Fitting a minibinder to a Streptomyces acetyltransferase

This site on a GNAT family N-acetyltransferase from Streptomyces mixes polar backbone groups with oily and charged side chains. A binder has to cover the oily surface while compensating any polar group that it takes out of water.

Target sequence: MRRLISAQCALPRIRAEIEIPGGAPGWLGWLVATDTEGAVVGVAAGGVPVPGEGEVYALAVADGSRRHGVGTALLAAATDRMRSYGAHDQRVELPADPDPALPFYTHMGFGPLSPRRISRSLF

Starting minibinder, 69 residues: MPPIEIYWVDRAVRVNDPSDLKIAPGEEHAVQIFEDEDGDIALRLWKRVGDRLEPLPGGKKLRHFFFLR

Co-folded model of the target and the binder:
């Protein structure tokens, strides 16, 4: 299968998000998830661009690994690092409306902040 | 939850030849971003073992990734 997801998730946008990790404000690094065979099954990137406010810049899982397990683990690890840098809020921009990722983030305790942004407290 | 391991990496580097992948002293993991022979973007995780970088097995093509932003 060589089909790409919608124009909002087009291959060039995906490449930009993967290939520019050090350009994001308050960048904290990449997280990579691997399966028992060592294959990469997910990636995440985040930072603390504004004091107290964490941002998830990217969270991507392989199609067969879109279950909550990989995404949940990546988000938890990113959240731990954001907390260690002083974040007490966490935000995500979701470009689509409705965004197919919204149910995942809702399950993680995110709620609406503005039209394309959701947030949760890390207290 | 499926068995997965999570690695913090200090850098992700776009290099097709793995001999061009370099990480600074003290860095333990890096992601190689490369174009495979089909022209697709793939990822490979590398770890420091002593004075060398060793790859973890396999890399998945990005056409199977879905961004959750």
């Amino acid at each position: 299968m060589r089909r790409l997801i919608s124009a909002q998730c087009a291959l060039p946008r995906i490449r930009a998000e993967i290939e520019i990790p050090g350009g994001a404000p308050g960048w904290l690094g990449w997280l990579v998830a691997t399966d028992t065979e060592g294959a990469v099954v997910g990636v995440a990137a985040g930072g603390v661009p504004v004091p107290g406010e964490g941002e998830v810049y990217a969270l991507a899982v392989a199609d067969g690994s879109r279950r909550h397990g990989v995404g949940t683990a990546l988000l938890a690890a990113a959240t731990d690092r954001m907390r260690s840098y002083g974040a007490h809020d966490q935000r995500v921009e979701l470009p689509a409306d409705p965004d197919p990722a919204l149910p995942f983030y809702t399950h993680m305790g995110f709620g609406p902040l503005s039209p394309r942004r959701i947030s949760r407290s890390l207290f | 939850m499926p068995p997965i391991e999570i690695y913090w990496v200090d850098r992700a580097v776009r290099v097709n030849d793995p001999s061009d992948l370099k990480i600074a002293p003290g860095e333990e993991h890096a992601v190689q971003i490369f174009e495979d022979e089909d022209g697709d973007i793939a990822l490979r995780l590398w770890k420091r073992v002593g004075d060398r970088l060793e790859p973890l097995p396999g890399g998945k093509k990005l056409r199977h990734f879905f961004f959750l932003r």

All structures and changes in binding described here are computed, not measured.

At the start, the binder's first strand pairs with the backbone of target W30, V32 and T34, and its sixth strand pairs with target L59 and V61. Each mutant is made from, and compared with, the current lead, which is initially this design.

Is W8E likely to make the binder stickier toward the target?

Prediction: No, likely unchanged. In the first strand, W8 lies against target L28, G29, W30, L31, A78 and R81. Glutamate keeps only target L31 and R81, forming a salt bridge with the latter as the pose shifts. The charge pair may offset the lost packing.

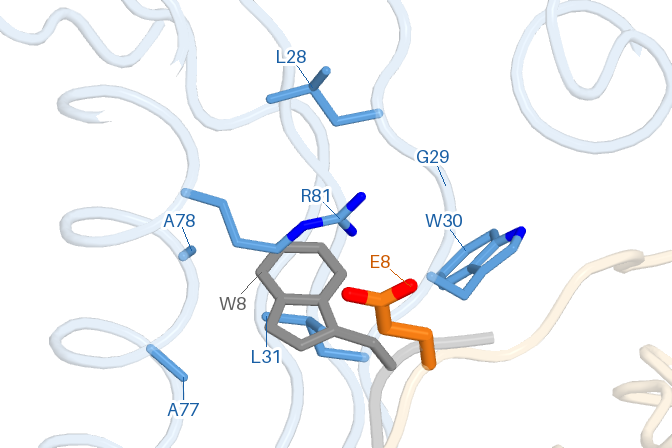
W8E near target W30, L31 and R81, with the old side chain gray, the new one orange and target residues blue. Here and below, any dashes link polar atoms that lie close in one sampled model; the text follows the consensus of the predictions, so the two can differ.

Might the D40W mutant be expected to bind the target more poorly?

Prediction: No; binding should be similar. D40, in the binder's fourth strand, has no stable partner. Tryptophan reaches target L4, but this added hydrophobic contact appears to be worth little.

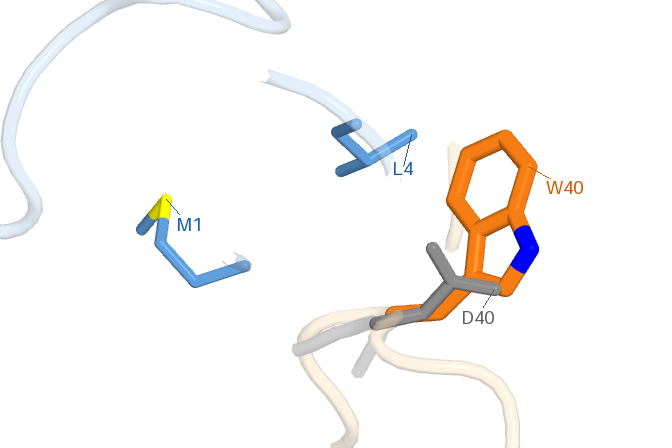
D40W near target M1 and L4, with the old binder laid onto the new pose.

Does combining H64S and F67L weaken or strengthen association with the target?

Prediction: It does neither. Binder loop residue 64 loses its faint contact with target V61 and A62. In the sixth strand, F67 rests on target I18, A58 and A60, whereas leucine only grazes target L59, A60 and A101. The contacts do not explain why this loss is tolerated.

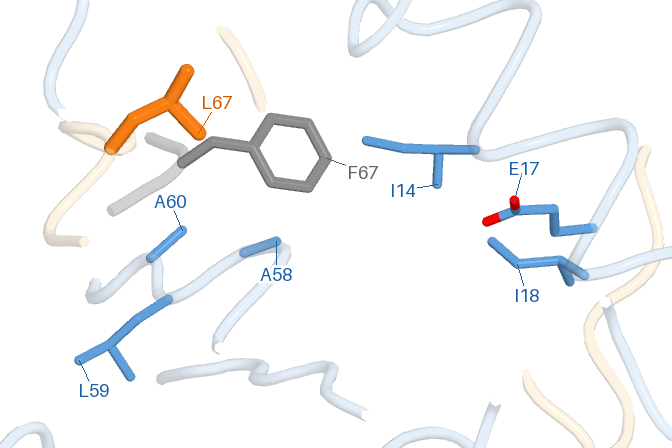
F67L near target I18, A58, L59 and A60.

Assume I33W and L68F are introduced. Is binding predicted to drop?

Prediction: No, it should stay level. In the third strand, tryptophan extends the contact with target I18 to R15 and E19. In the sixth, phenylalanine keeps the backbone bond to target L59 and nestles among target V61, A101, F104 and Y105. Binder V9 loses its packing against target W30, and the extra bulk brings no apparent net benefit.

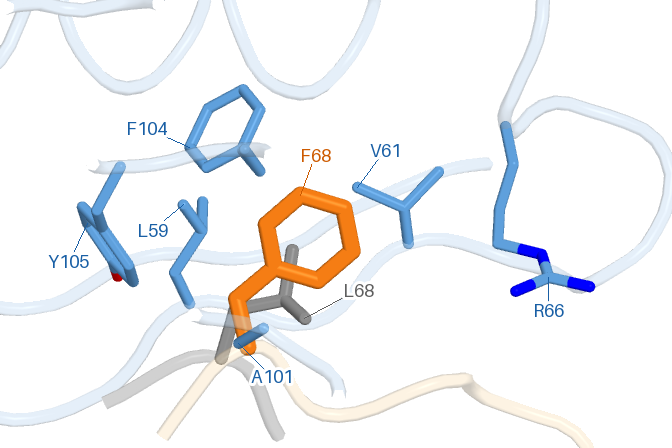
L68F near target L59, V61, F104 and Y105.

Does Y7H with W8E confer improved recognition of the target?

Prediction: No; modelled recognition is unaffected. Histidine preserves the first strand's backbone bond to target V32 and adds a hydrogen bond to target T34. Glutamate again trades broad packing for a salt bridge to target R81, with a shift in pose. Polar gains may balance hydrophobic losses.

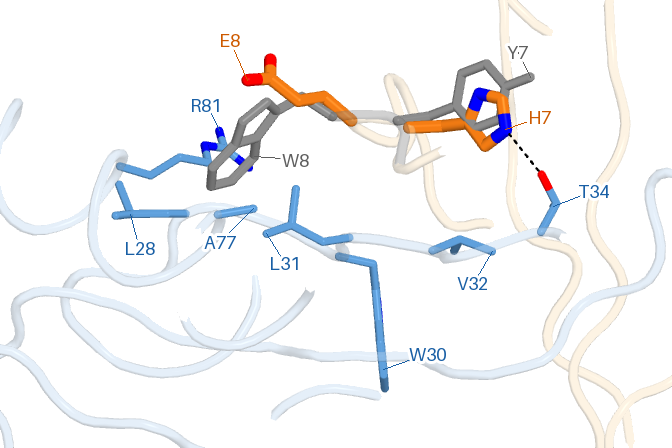
Y7H and W8E near target L31, V32, T34 and R81.

Is H64D likely to make the binder stickier?

Prediction: Yes, likely far stickier, and this mutant becomes the current lead. Histidine only brushes target V61 and A62, while aspartate makes a backbone-to-backbone hydrogen bond with target D63. The pose shifts, and binder F66 meets target R67. Since the new bond uses main-chain atoms, aspartate may act by favoring a loop shape that extends the neighboring strand pairing.

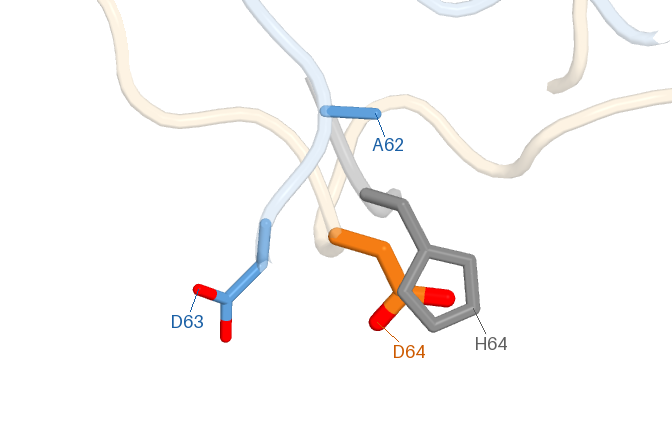
H64D near target A62 and D63.

Might V9S be expected to make binding poorer?

Prediction: Yes, poorer binding is expected. Serine retains the first strand's backbone bond to target W30 but gives up valine's packing against it. That packing also disappears without net cost in the I33W, L68F mutant, so serine's weaker preference for strands may contribute.

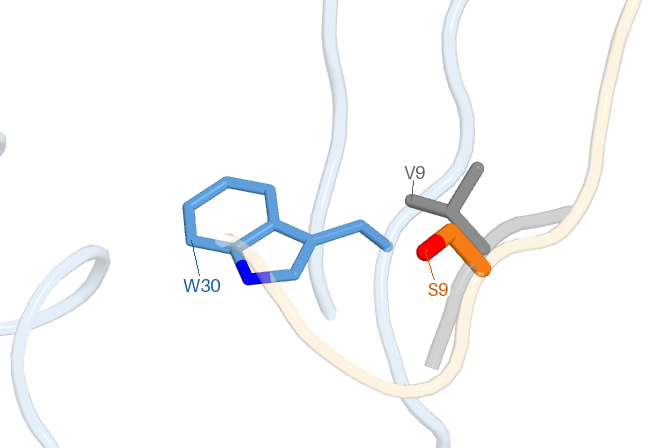
V9S near target W30.

Does Y7W with F65V weaken or strengthen the association?

Prediction: It weakens it. Tryptophan keeps tyrosine's contacts and adds a hydrogen bond to target T34. In the sixth strand, F65 spans target V40 to G42 and A60 to A62, but valine reaches only target A60 and V61, and the pose shifts. The smaller footprint is a plausible cause, although this mutant cannot separate the edits.

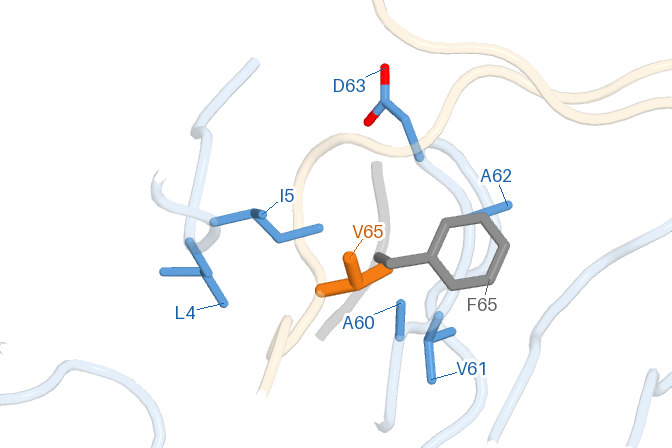
F65V near target A60, V61 and A62, with the old binder laid onto the new pose.

Assume F66L is introduced. Is binding predicted to drop?

Prediction: No, it is predicted to stay level. Leucine loses the ring's contact with target R67 but keeps the backbone bond to target V61. This sixth-strand position seems to contribute mainly through its backbone.

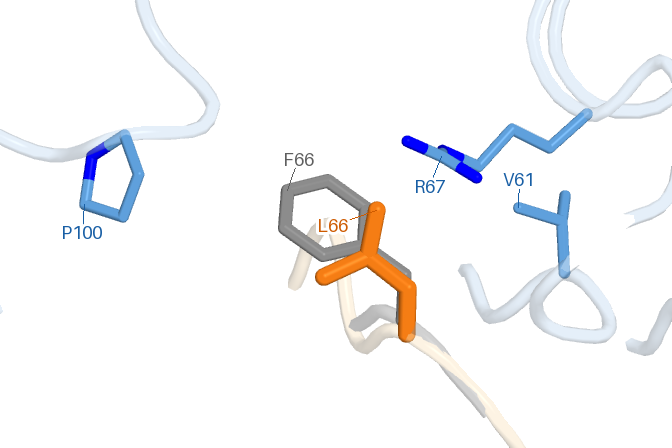
F66L near target V61 and R67.

Does R14N confer improved recognition?

Prediction: No; recognition should be unaffected. In the second strand, R14 forms a salt bridge with target E19 but sits near the positive target R15. Asparagine lies against that arginine and makes a backbone hydrogen bond with the glutamate. Removing an attraction and a repulsion together may leave the balance intact.

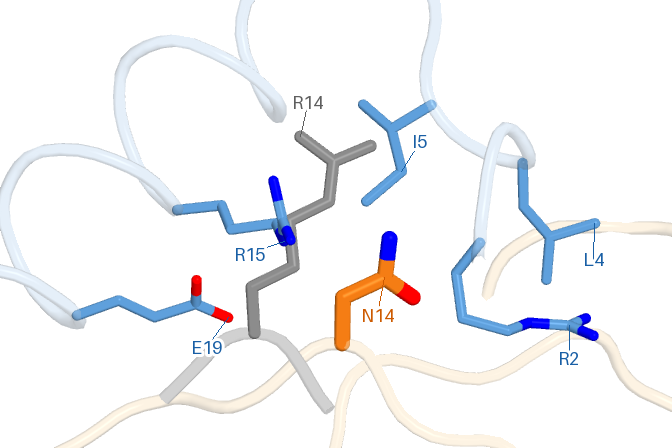
R14N near target R15 and E19.

Is E35M likely to make the binder stickier?

Prediction: No, likely unchanged. In the current lead, this third-strand glutamate has no lasting contact with the target. Methionine finds none either, so its hydrophobic side chain presumably has nothing to cover.

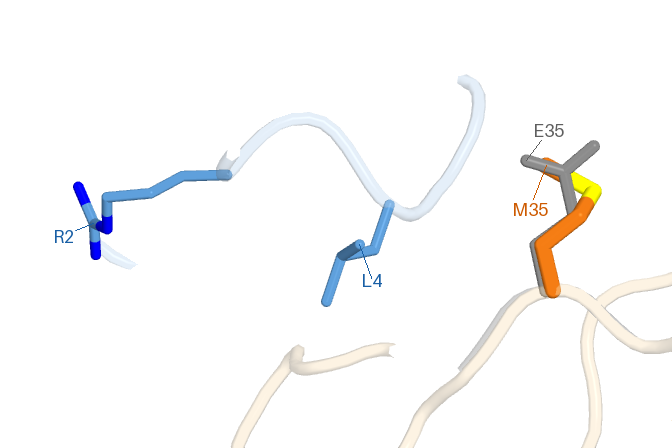
E35M near target R2 and L4.

Might the R69L mutant be expected to bind more poorly?

Prediction: No; binding should be similar. The binder's terminal arginine bonds to the backbone of target E93 but lies near the like charge of target R13. Leucine sheds both interactions, keeps the pairing with target L59 and adds packing against target V56, Y57 and L94. The exchange appears even.

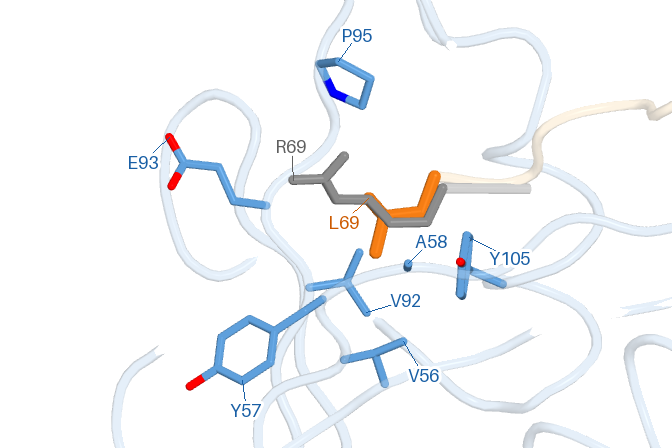
R69L near target V56, Y57, A58, V92 and E93.

Does P57G weaken or strengthen the association?

Prediction: It strengthens it greatly, and P57G joins H64D in the current lead. Proline in this binder loop leans on target E37, whereas glycine forms a backbone-to-backbone hydrogen bond with target G38. Glycine has the amide hydrogen that proline lacks and allows more backbone angles, either of which could let the two loops pair.

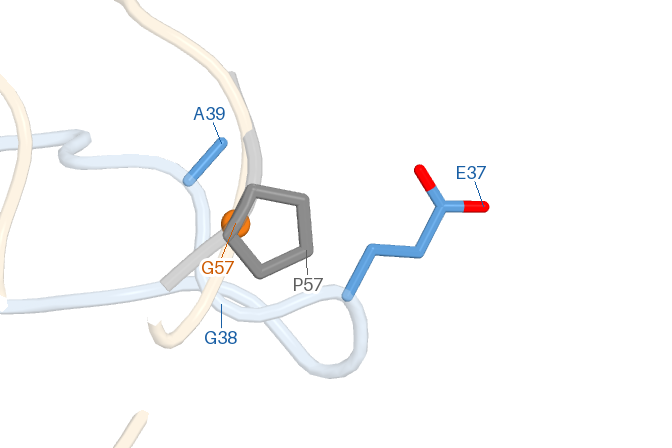
P57G near target E37, G38 and A39.

Assume W8E and V31L are introduced together. Is binding predicted to drop?

Prediction: No, it is predicted to rise, and both edits enter the current lead. Glutamate gives up target G29 and W30 and forms its salt bridge with target R81. In the third strand, leucine settles against target V32, which valine scarcely reaches, and binder L45 joins it there. W8E alone is neutral in the starting design, which hints that the added packing matters, but neither edit is tested alone in this background.

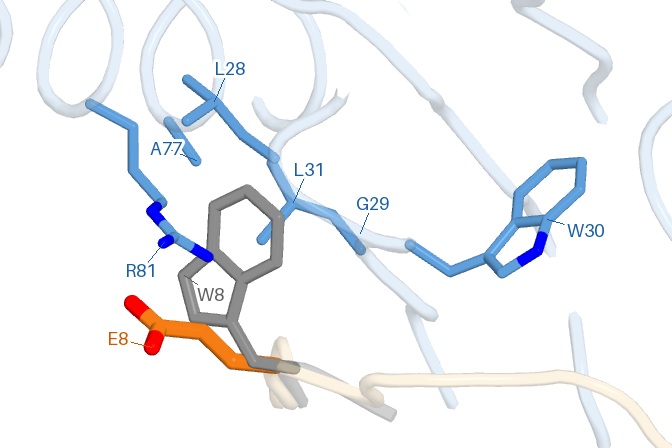
W8E near target G29, W30, L31 and R81.

Does F65A confer improved recognition?

Prediction: No, modelled recognition worsens. Phenylalanine covers target V40, A60, V61 and A62, while alanine only skims the last two. This single edit agrees with the earlier mutant containing F65V and suggests that a large side chain is needed to span the two target strands.

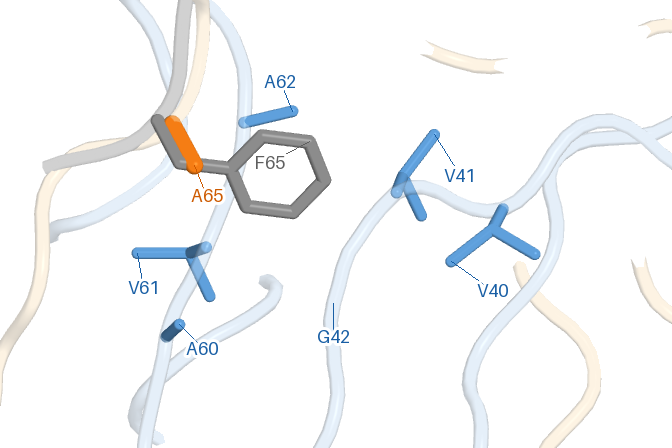
F65A near target V40, A60, V61 and A62.

Is Y7R likely to make the binder stickier?

Prediction: No, likely unchanged. Arginine replaces packing against target T34 with a hydrogen bond to it. The backbone bond to target V32 persists, as it does with histidine and tryptophan, suggesting that pairing matters more here than side-chain identity.

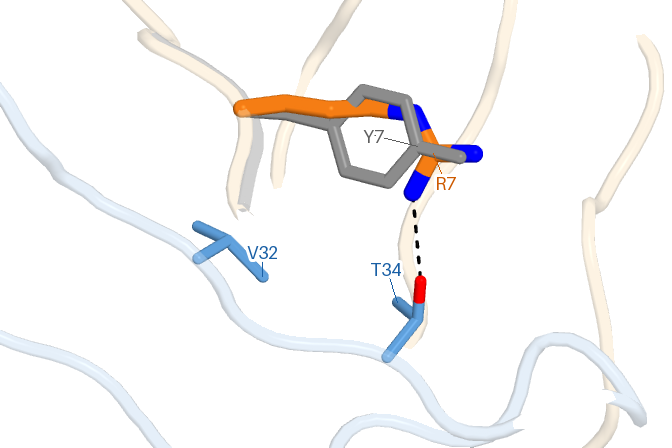
Y7R near target V32 and T34.

Might the G57A mutant be expected to bind more poorly?

Prediction: Yes, poorer binding is expected. Alanine touches target T34 and A39, and the backbone bond with target G38 passes to binder G58. Binder L43 and L56 lose their contacts with target V40 and G38, respectively. Alanine also has an amide hydrogen, so glycine's advantage over both it and proline probably lies in small size or backbone freedom.

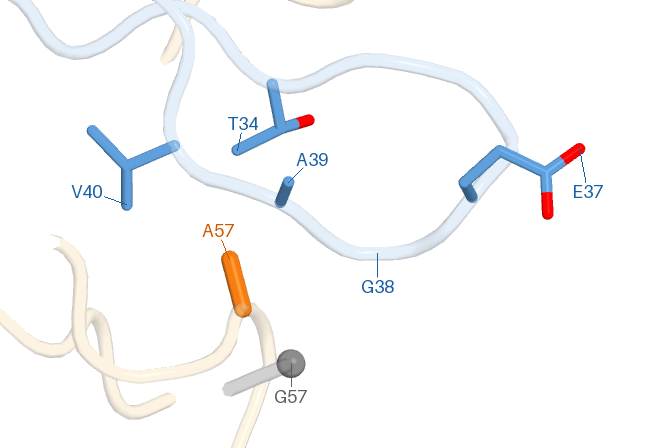
G57A near target T34, G38 and A39.

Does R11N with K60S weaken or strengthen the association?

Prediction: It does neither. Asparagine in the second strand drops a glancing contact with target W30. At binder loop position 60, lysine hardly meets target V40 and A62, while serine touches that valine and bonds to its backbone. These small exchanges seem to add nothing overall.

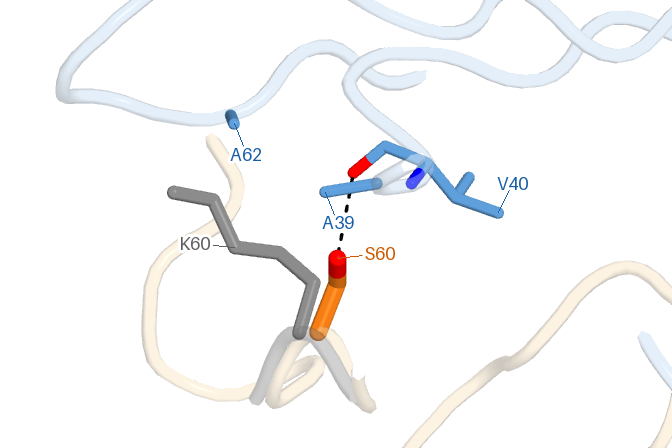
K60S near target A39, V40 and A62.

The best design of the series carries W8E, V31L, P57G and H64D. It is predicted to bind far better than the start, and its interface is modelled with confidence.

Final sequence: MPPIEIYEVDRAVRVNDPSDLKIAPGEEHALQIFEDEDGDIALRLWKRVGDRLEPLGGGKKLRDFFFLR

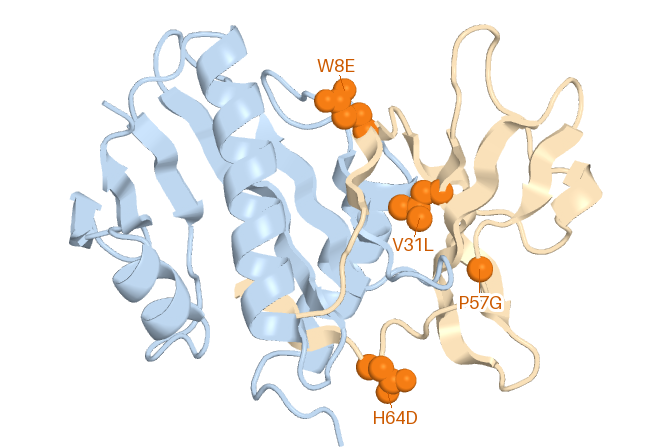
The final complex, with the target pale blue, the binder pale orange and side chains that differ from the start as orange spheres.

The predictions favor a binder that pairs backbone with backbone: positions 5, 7 and 9 along target T34, V32 and W30, and positions 66, 68 and 69 along target V61 and L59. The largest predicted gains come from loops that add similar bonds, with aspartate at 64 meeting target D63 and glycine at 57 meeting target G38.

Around that framework, they favor phenylalanine at binder position 65, valine at 9, and leucine at 31 together with glutamate at 8, the last two facing target V32 and R81. Binder I6 and L68 occupy hydrophobic patches, though no polar replacement tests their importance. They disfavor proline or alanine at 57, serine at 9 and a small side chain at 65. Extra hydrophobic surface at binder positions 35, 40 or 69 brings no predicted gain.